# Shaping an antibody Fv against dihydroneopterin aldolase

A lone histidine sat on a loop in an otherwise largely helical site, where acidic and amide side chains mingled with hydrophobic ones. The site belonged to dihydroneopterin aldolase, a folate biosynthesis enzyme from Streptococcus pyogenes serotype M3.

Target sequence: MDKIVLEGCRFYGYHGAFKEEQTLGQIFLVDLELSVDLQAASLSDQLTDTVHYGIVFDSVRQLVEGGKFILIERLAGAICEQLFNEFPPIEAIKVAIKKENPPIAGHYKAVGIELERQR

Starting Fv: VH: EVQLVQSGAEVKKPGESLKISCKGSGYTNTYFYIGWVRQMPGKGLEWMGLISMLNGDTEYSPSFQGQVTISADKSITTAYLQWSSLKASDTAMYYCARVLNKYTARQMSWGQGTLVTVSS VL: DIVMTQTPLSSPVTLGQPASISCRSSQSLLARFYFYALSWLQQRPGQPPRLLIYEASSRASGVPDRFSGSGAGTDFTLKISRVEAEDVGVYYCMQNLNGLPTFGGGTKVEIK

Predicted complex (target, then binder):
Amino acid sequence: MDKIVLEGCRFYGYHGAFKEEQTLGQIFLVDLELSVDLQAASLSDQLTDTVHYGIVFDSVRQLVEGGKFILIERLAGAICEQLFNEFPPIEAIKVAIKKENPPIAGHYKAVGIELERQR
Amino acid sequence: EVQLVQSGAEVKKPGESLKISCKGSGYTNTYFYIGWVRQMPGKGLEWMGLISMLNGDTEYSPSFQGQVTISADKSITTAYLQWSSLKASDTAMYYCARVLNKYTARQMSWGQGTLVTVSS
Amino acid sequence: DIVMTQTPLSSPVTLGQPASISCRSSQSLLARFYFYALSWLQQRPGQPPRLLIYEASSRASGVPDRFSGSGAGTDFTLKISRVEAEDVGVYYCMQNLNGLPTFGGGTKVEIK
Repeated sequence: MDKIVLEGCRFYGYHGAFKEEQTLGQIFLVDLELSVDLQAASLSDQLTDTVHYGIVFDSVRQLVEGGKFILIERLAGAICEQLFNEFPPIEAIKVAIKKENPPIAGHYKAVGIELERQR
Repeated sequence: EVQLVQSGAEVKKPGESLKISCKGSGYTNTYFYIGWVRQMPGKGLEWMGLISMLNGDTEYSPSFQGQVTISADKSITTAYLQWSSLKASDTAMYYCARVLNKYTARQMSWGQGTLVTVSS
Repeated sequence: DIVMTQTPLSSPVTLGQPASISCRSSQSLLARFYFYALSWLQQRPGQPPRLLIYEASSRASGVPDRFSGSGAGTDFTLKISRVEAEDVGVYYCMQNLNGLPTFGGGTKVEIK
């Protein structure tokens, strides 16, 4: 299945189970793979034949920056639900959400989740 | 079936307060915006402002800033438009509109409208 | 505020003939990521507005293909290829480039 890819999206948000996360916020890293049949767009060169990744980016930003979820799993689920509703051609979504600086002692680059949803 | 259902028509006198509602029926989440639009008798459409049903943040068009209050009750998926003191010039049809993304109109839908009549 | 200027104010047309409505904005509606934040709405008599076209040229669900949108920058056009009786009403262009929409003044389409 053809894919549209958004990698390394960075948003400031207030998601998390800890009070510090909910009040101070942090950067959330979001990666997306959108399964979309791209054959028509690859032949026509028409924006109307594809899913516009700039609009996808804004939709994700509005959820991550505007929402306040306890679990990043729930945030990932909300992102999938929103994108399926907004973009009918999307058949499947793989989403990864990571925190670089959660209030968890230790040495790591990031902690996070990755989930997949089919339409 | 999902839809926006607005409160019924209102007949009021100048100086009275009013709060009208726009309820999202059948939606499974509140990840969207509700905007309010005024249409004065025989005139065009005027965007008044919008509210995030996700977090309650509001934005007002400049000519409506300080003139009305937009609010929401997310637990019942309802947005409100409120006047503290109505004027005769507030006589109009008021629509609510739903958008998933405030930078594009894709999936935009509209309520049926609420007629507000303000006269002595 | 972005000012939207629509022409004509009124467009009487013969059934089955085309109609064309023009919308001009006071500044470019090219959004970041290179789409145009321009939409067209239809308001039939006594009804709420209905989305016809979004992102300048994309038809909303359930909108007949006789409606088409085009344009770029500051100049946009809605065309109805063959006007039908049900197309009577007022048509508005709308921009939402910065998240707060403004509308054109409307164009009344009527059968002559």

Every structure and binding effect described here came from computer modelling, and none was measured. Binder residues are marked VH or VL, unmarked residues are the target's, and numbering is sequential along each chain rather than by an antibody scheme.

## VH N29S

The binder with VH N29S was expected to bind less avidly than the starting design. In CDR-H1, the asparagine had donated a hydrogen bond to E81. Serine kept that bond and added a backbone bond to N85, so the contacts did not explain the decline.

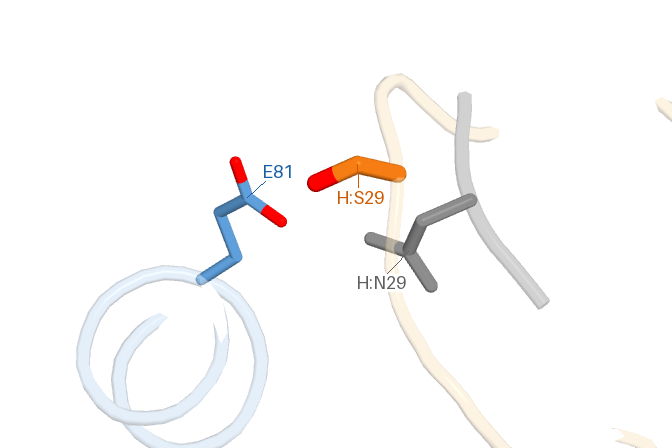
VH N29S near target E81, with the old binder laid onto the new pose, the old side chain gray, the new one orange and target residues blue. Only one of the repeated predictions is pictured each time, with dashes for its possible hydrogen bonds; the description keeps to bonds found in a majority of the models.

## VH M108D, VL F33S and VL F35Y

Applied together, VH M108D, VL F33S and VL F35Y were predicted to benefit binding. In CDR-L1, VL S33 gave up the phenylalanine's contact with F57 but kept G54 and a backbone hydrogen bond to H52. VL Y35 lay against H52 and I55 as its predecessor had, while VH 108 made no lasting contact in either form. No single substitution could be credited, and all three were carried forward.

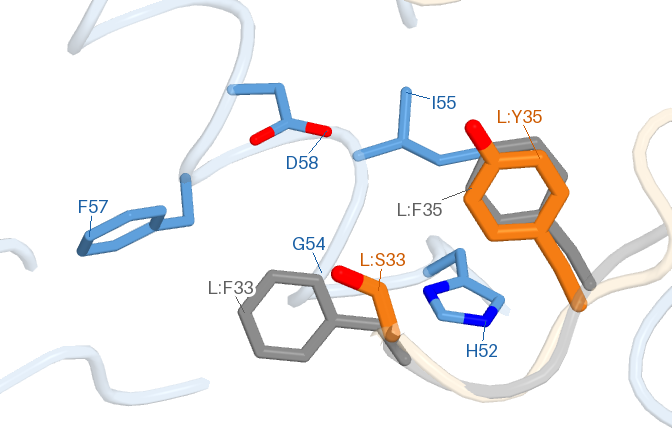
VL F33S and VL F35Y beside target H52, G54, I55, F57 and D58.

## VH Y31H, VH Y103Q and VL R32Q

With VH Y31H, VH Y103Q and VL R32Q, predicted affinity fell far below that of the best design so far. VH Y31 had covered the hydrophobic patch of L63, F69 and A78, and VH Y103 had rested on D58 and R61. The mutant docked differently, with VH H31 at Q39, VH Q103 at P88 and P89, and VL Q32 bonded to the backbone of T50 and H52. Losing both tyrosines may have unseated the original pose.

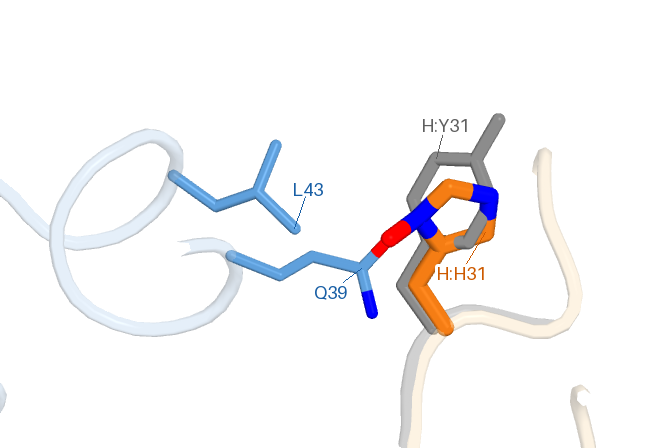
VH Y31H near target Q39 and L43, with the old binder laid onto the new pose.

## VH L54F, VH N101G and VL R32F

The mutant carrying VH L54F, VH N101G and VL R32F was expected to bind far less avidly. VH L54 had fitted against G66 and G67, VH N101 had hydrogen-bonded to E86, and VL R32 had sat near the similarly charged R61. The new complex could not be placed reliably, leaving the cause uncertain.

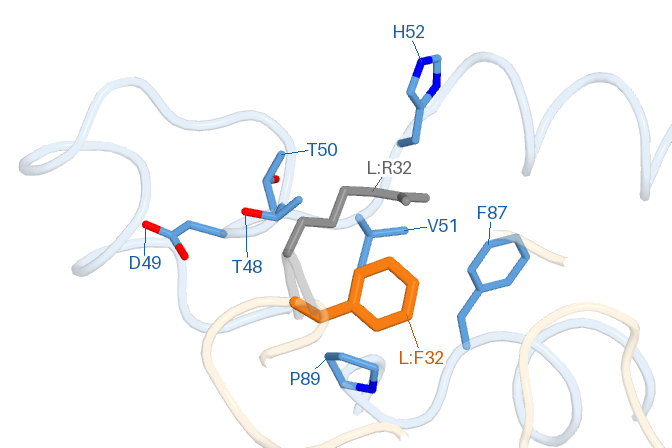
VL R32F near target T48, D49, H52 and F87, with the old binder overlaid on the new pose.

## VH N101L, VH Y103D and VL Y35W

In combination, VH N101L, VH Y103D and VL Y35W were predicted to be strongly detrimental. In CDR-H3, VH L101 touched D58, S59 and E86 but could not replace the amide's hydrogen bond to E86. VH D103 put a negative charge beside D58, where a ring had lain, a plausible source of repulsion. VL W35 reached farther, to L47 and T48, and bonded to H52 without rescuing the mutant.

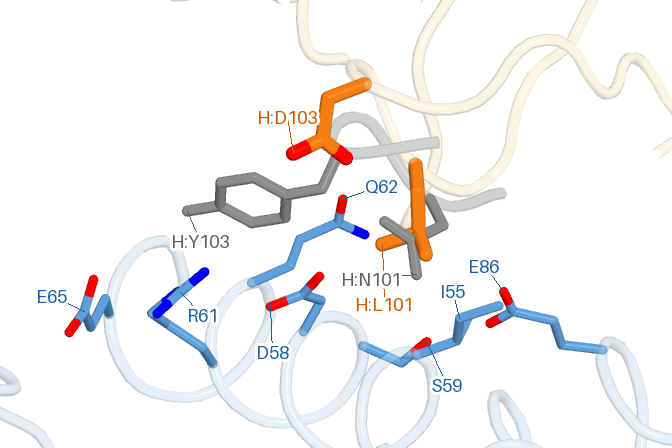
VH N101L and VH Y103D among target D58, S59, R61 and E86.

## VH N101G, VL R32L and VL Y35L

Computed affinity diminished sharply with VH N101G, VL R32L and VL Y35L. These removed the amide bonded to E86, the positive charge near R61 and the ring against H52 and I55. No dependable pose emerged to show which loss mattered.

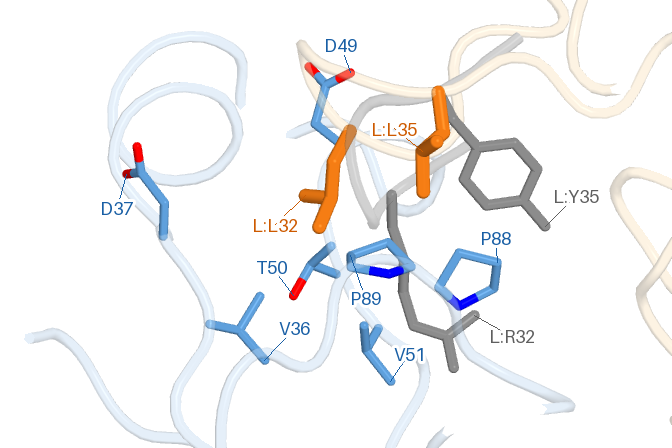
VL R32L and VL Y35L near target D37, D49, T50 and P88, with the old binder overlaid on the new pose.

## VH V99L

The binder with VH V99L was expected to bind more avidly than the best design so far. Neither side chain at this CDR-H3 position made a steady target contact. Elsewhere, VH N101 gained contact with S59 and a bond to the I55 backbone, and VL Y35 reached G54, although VH T104 loosened from I55 and VL S33 lost its bond to H52. The larger leucine perhaps adjusted the loops from within. It was kept.

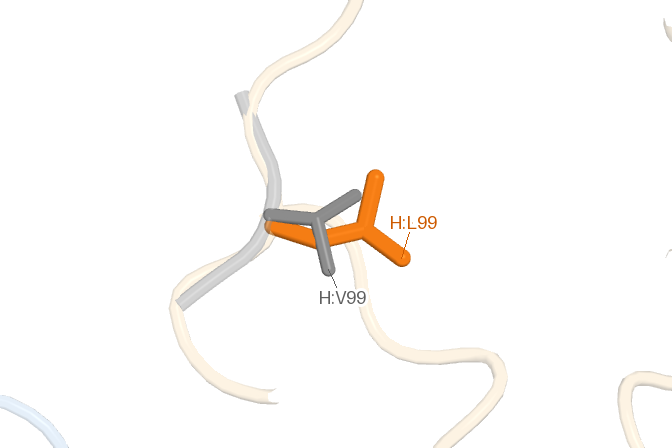
VH V99L, with no target residue close enough to draw.

## VH Y33L, VH K102H and VH Y103E

Applied to this binder, VH Y33L, VH K102H and VH Y103E were predicted to harm binding greatly. VH L33 only grazed Q62, where tyrosine had rested, while VH H102 preserved a backbone bond to it. VH E103 formed a salt bridge with R61 but also approached the acidic D58. A neutral ring probably suited this mixed-charge surface better than a carboxylate did.

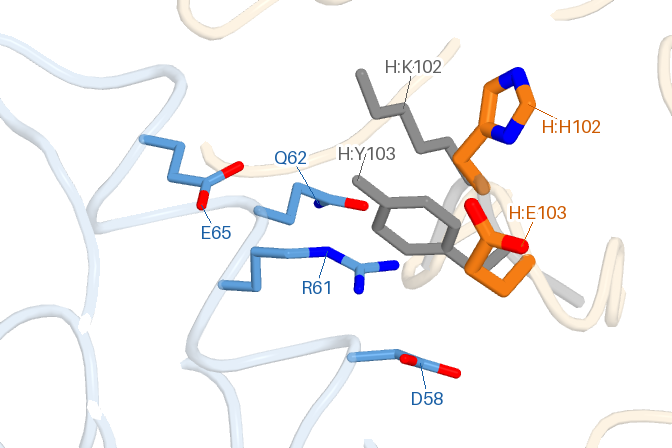
VH Y103E and VH K102H beside target D58, R61, Q62 and E65.

## VH Y33T, VH L54D and VL R32D

Predicted affinity dropped steeply with VH Y33T, VH L54D and VL R32D. Reversing the charge near R61 could in principle have relieved repulsion, but the mutant also lost the ring against Q62 and the leucine against G66 and G67. Its pose was too uncertain to interpret.

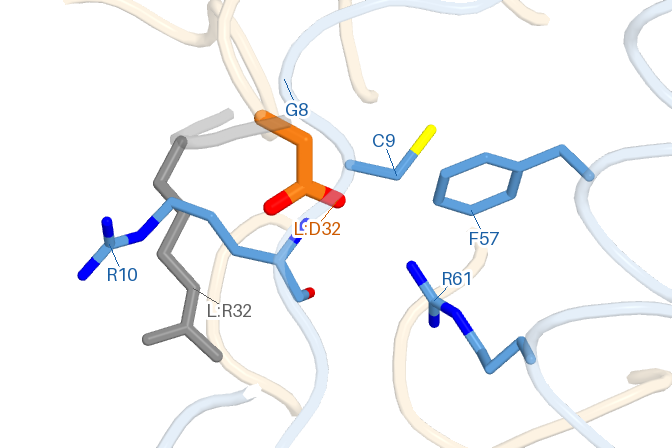
VL R32D near target R10, F57 and R61, with the old binder laid onto the new pose.

## VH K102L, VH R106K and VL R32Q

With VH K102L, VH R106K and VL R32Q, the Fv was expected to bind less avidly. VH L102 kept the backbone bond to Q62, but the shorter VH K106 lost arginine's hydrogen bond to the E86 backbone. VL Q32 removed the like charge near R61 yet found no partner. The lost bond may have outweighed any electrostatic relief.

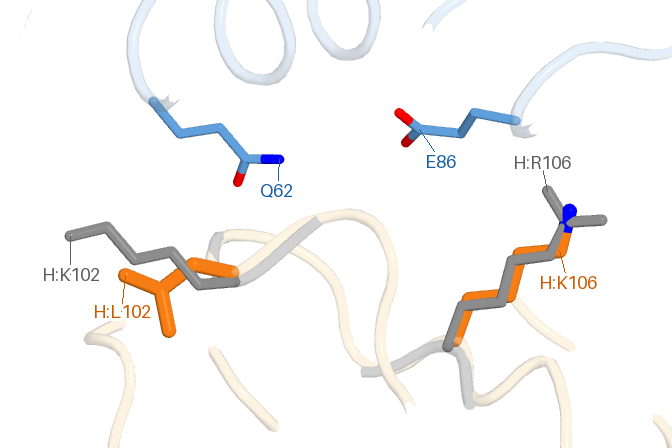
VH K102L and VH R106K with target Q62 and E86.

## VH M53L, VL A31S and VL P101A

Together, VH M53L, VL A31S and VL P101A were predicted to be slightly beneficial. These positions, in CDR-H2, CDR-L1 and CDR-L3, had no persistent target contact before or after, so the small gain went unexplained. All three joined the best design so far.

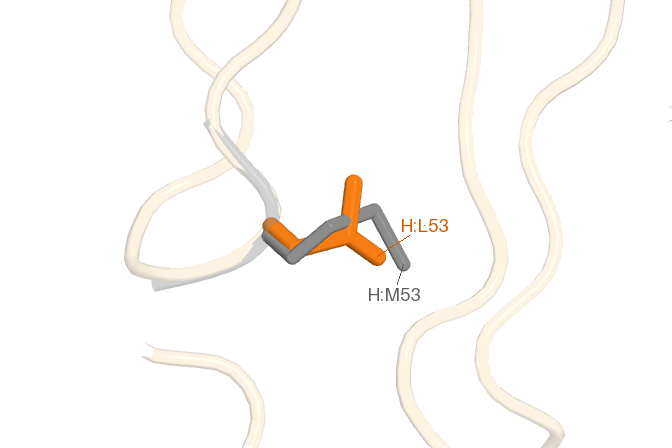
VH M53L, with no target residue near enough to show.

## VH R106Y, VL Y34L and VL E55W

Modelled affinity was greatly diminished by VH R106Y, VL Y34L and VL E55W. VL L34 retained a backbone bond to H52, and VL W55 in CDR-L2 extended its contact from I55 to F87. VH Y106, however, lost the bond to the E86 backbone. This echoed the lysine mutant and suggested a role for arginine, though neither mutant isolated it.

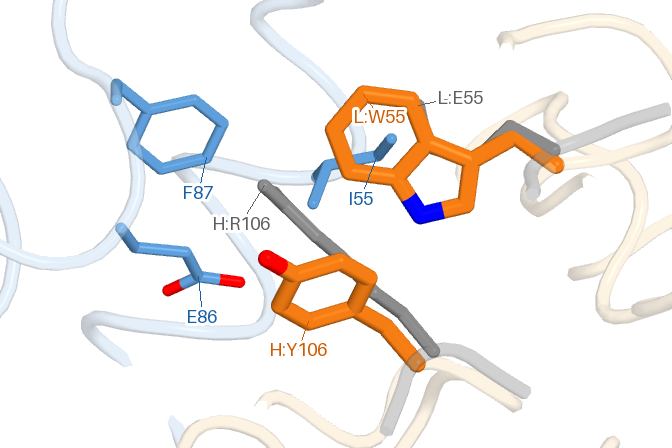
VL E55W and VH R106Y near target I55, E86 and F87.

## VH Y103N, VH T104L and VL S33N

The mutant with VH Y103N, VH T104L and VL S33N was expected to bind less avidly. VH N103 exchanged broad contact across D58, R61 and Q62 for a hydrogen bond to D58, while VH L104 settled against I55. VL N33 bonded to the G54 backbone, whereas serine had by then been bonding to D58. The new contacts apparently did not repay those surrendered.

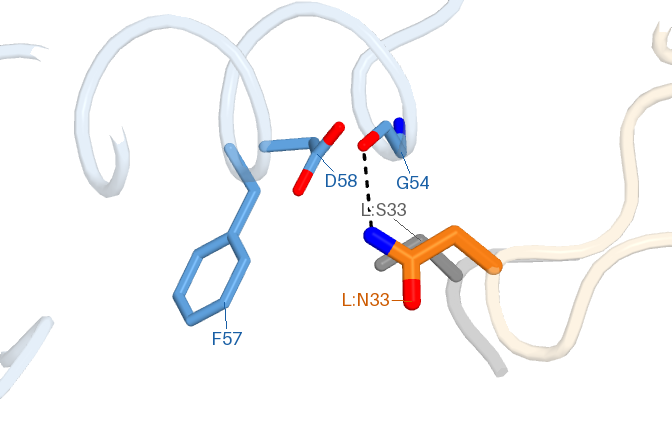
VL S33N beside target G54, F57 and D58.

## VL R32Q, VL S33L and VL Y35D

Within CDR-L1, VL R32Q, VL S33L and VL Y35D were predicted to be highly detrimental. In the best design so far, both VL S33 and VL Y35 hydrogen-bonded to D58, and neither replacement did. VL L33 lay against H52, G54 and I55, VL D35 retained only I55, and VL Q32 again had no steady partner. Taking hydroxyl donors away from the target's carboxylate was a likely cost.

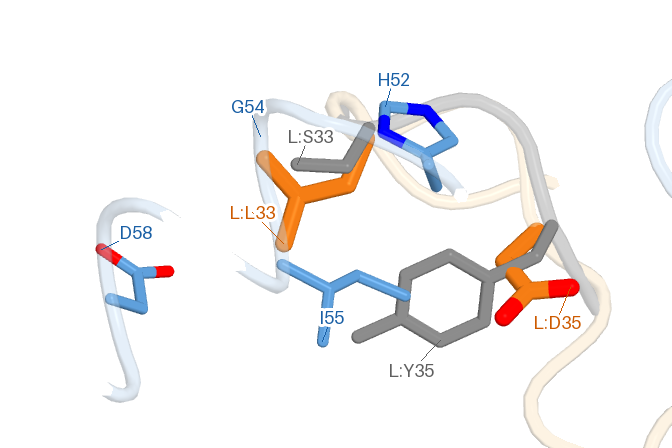
VL S33L and VL Y35D near target H52, G54, I55 and D58, with the old binder overlaid on the new pose.

## VH L100H

Computed affinity declined with VH L100H. Like leucine, histidine made backbone bonds to Q62 and Q82 and leaned on N85 and E86. The differences appeared in CDR-H1, where VH N29 lost E81 and VH Y31 traded F69 and Q82 for R74 and E81. The more polar side chain may have fitted less well or disturbed that neighboring loop.

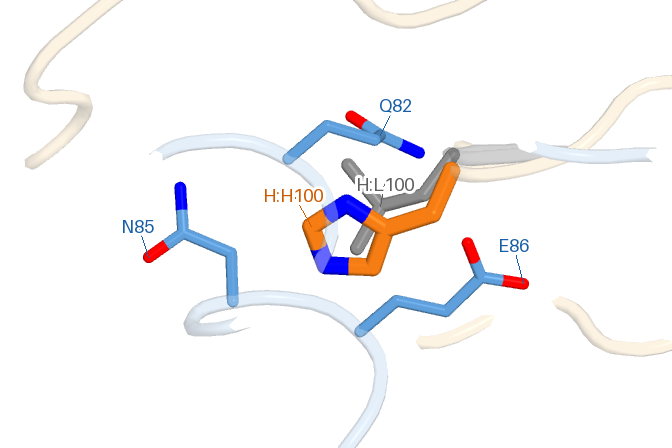
VH L100H against target Q82, N85 and E86.

## VH Y31M, VH L100K and VL S33Y

The binder with VH Y31M, VH L100K and VL S33Y was expected to bind much less avidly. VH M31 kept L63 and A78 but lost F69 and the backbone bond to Q82. VH K100 replaced leucine's packing with a bond to the N85 backbone, and VL Y33 reached F57 but gave up the hydrogen bond to D58. Any of these exchanges could have contributed.

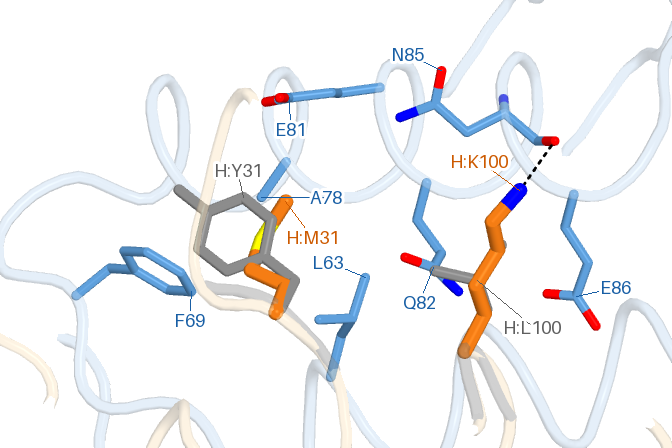
VH Y31M and VH L100K among target L63, F69, A78, Q82, N85 and E86.

## VL Y35L

On its own, VL Y35L was predicted to be severely detrimental. Tyrosine had spanned H52, G54, I55 and D58 and hydrogen-bonded to the last. Leucine kept H52 and I55 and added L47, but lost G54 and D58, and several CDR-H3 contacts lapsed too. Hydrophobicity alone seemed insufficient here.

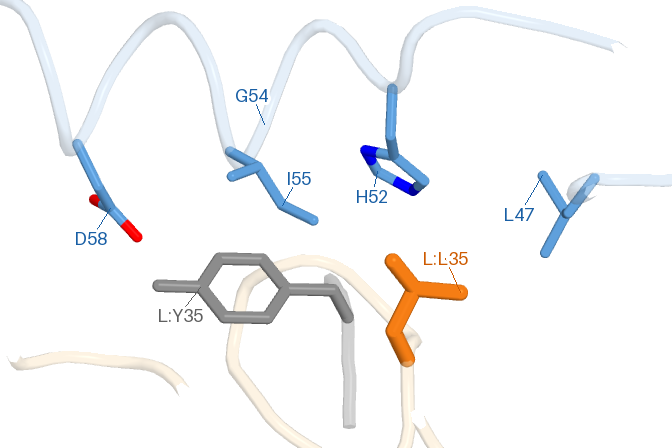
VL Y35L beside target L47, H52, G54, I55 and D58.

## The resulting design

The best design overall carried VH M53L, V99L and M108D with VL A31S, F33S, F35Y and P101A. It was predicted to bind far better than the starting Fv, through a confidently modelled interface.

Final Fv: VH: EVQLVQSGAEVKKPGESLKISCKGSGYTNTYFYIGWVRQMPGKGLEWMGLISLLNGDTEYSPSFQGQVTISADKSITTAYLQWSSLKASDTAMYYCARLLNKYTARQDSWGQGTLVTVSS VL: DIVMTQTPLSSPVTLGQPASISCRSSQSLLSRSYYYALSWLQQRPGQPPRLLIYEASSRASGVPDRFSGSGAGTDFTLKISRVEAEDVGVYYCMQNLNGLATFGGGTKVEIK

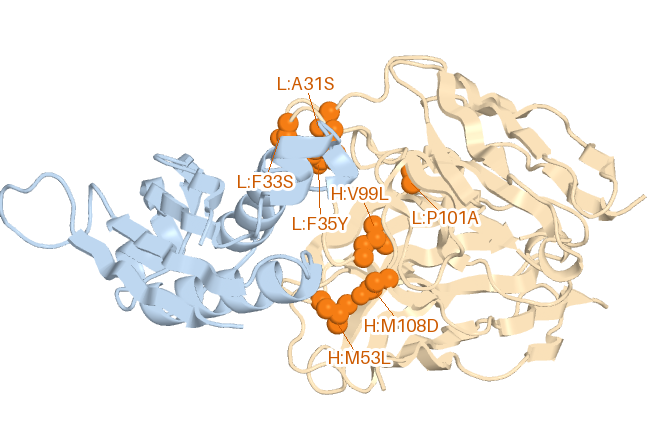
The whole final complex, with the target pale blue, the binder pale orange and side chains that differ from the start as orange spheres.

## What the target wanted

The predictions favored tyrosine at VL 35, with its ring against H52 and I55 and its hydroxyl at D58, and leucine at VH 100 against N85 and E86. They also preferred asparagine to serine at VH 29, and leucine to valine at VH 99, behind the interface. Single substitutions supported each of these choices.

Combined substitutions pointed more tentatively to tyrosine at VH 31 over L63, F69 and A78, at VH 33 against Q62, and at VH 103 across D58, R61 and Q62. The favored design also had leucine at VH 54 against G66 and G67, a small hydroxyl at VL 33 for D58, and hydrogen bond donors for E86 in VH N101 and VH R106.

The predictions disfavored mutants that put acidic side chains near D58, glycine at VH 101 or smaller residues in place of the tyrosines at VH 31, VH 33, VH 103 and VL 35. Although VL R32 sat close to R61, no mutant replacing it was predicted to bind better, but it was never changed alone.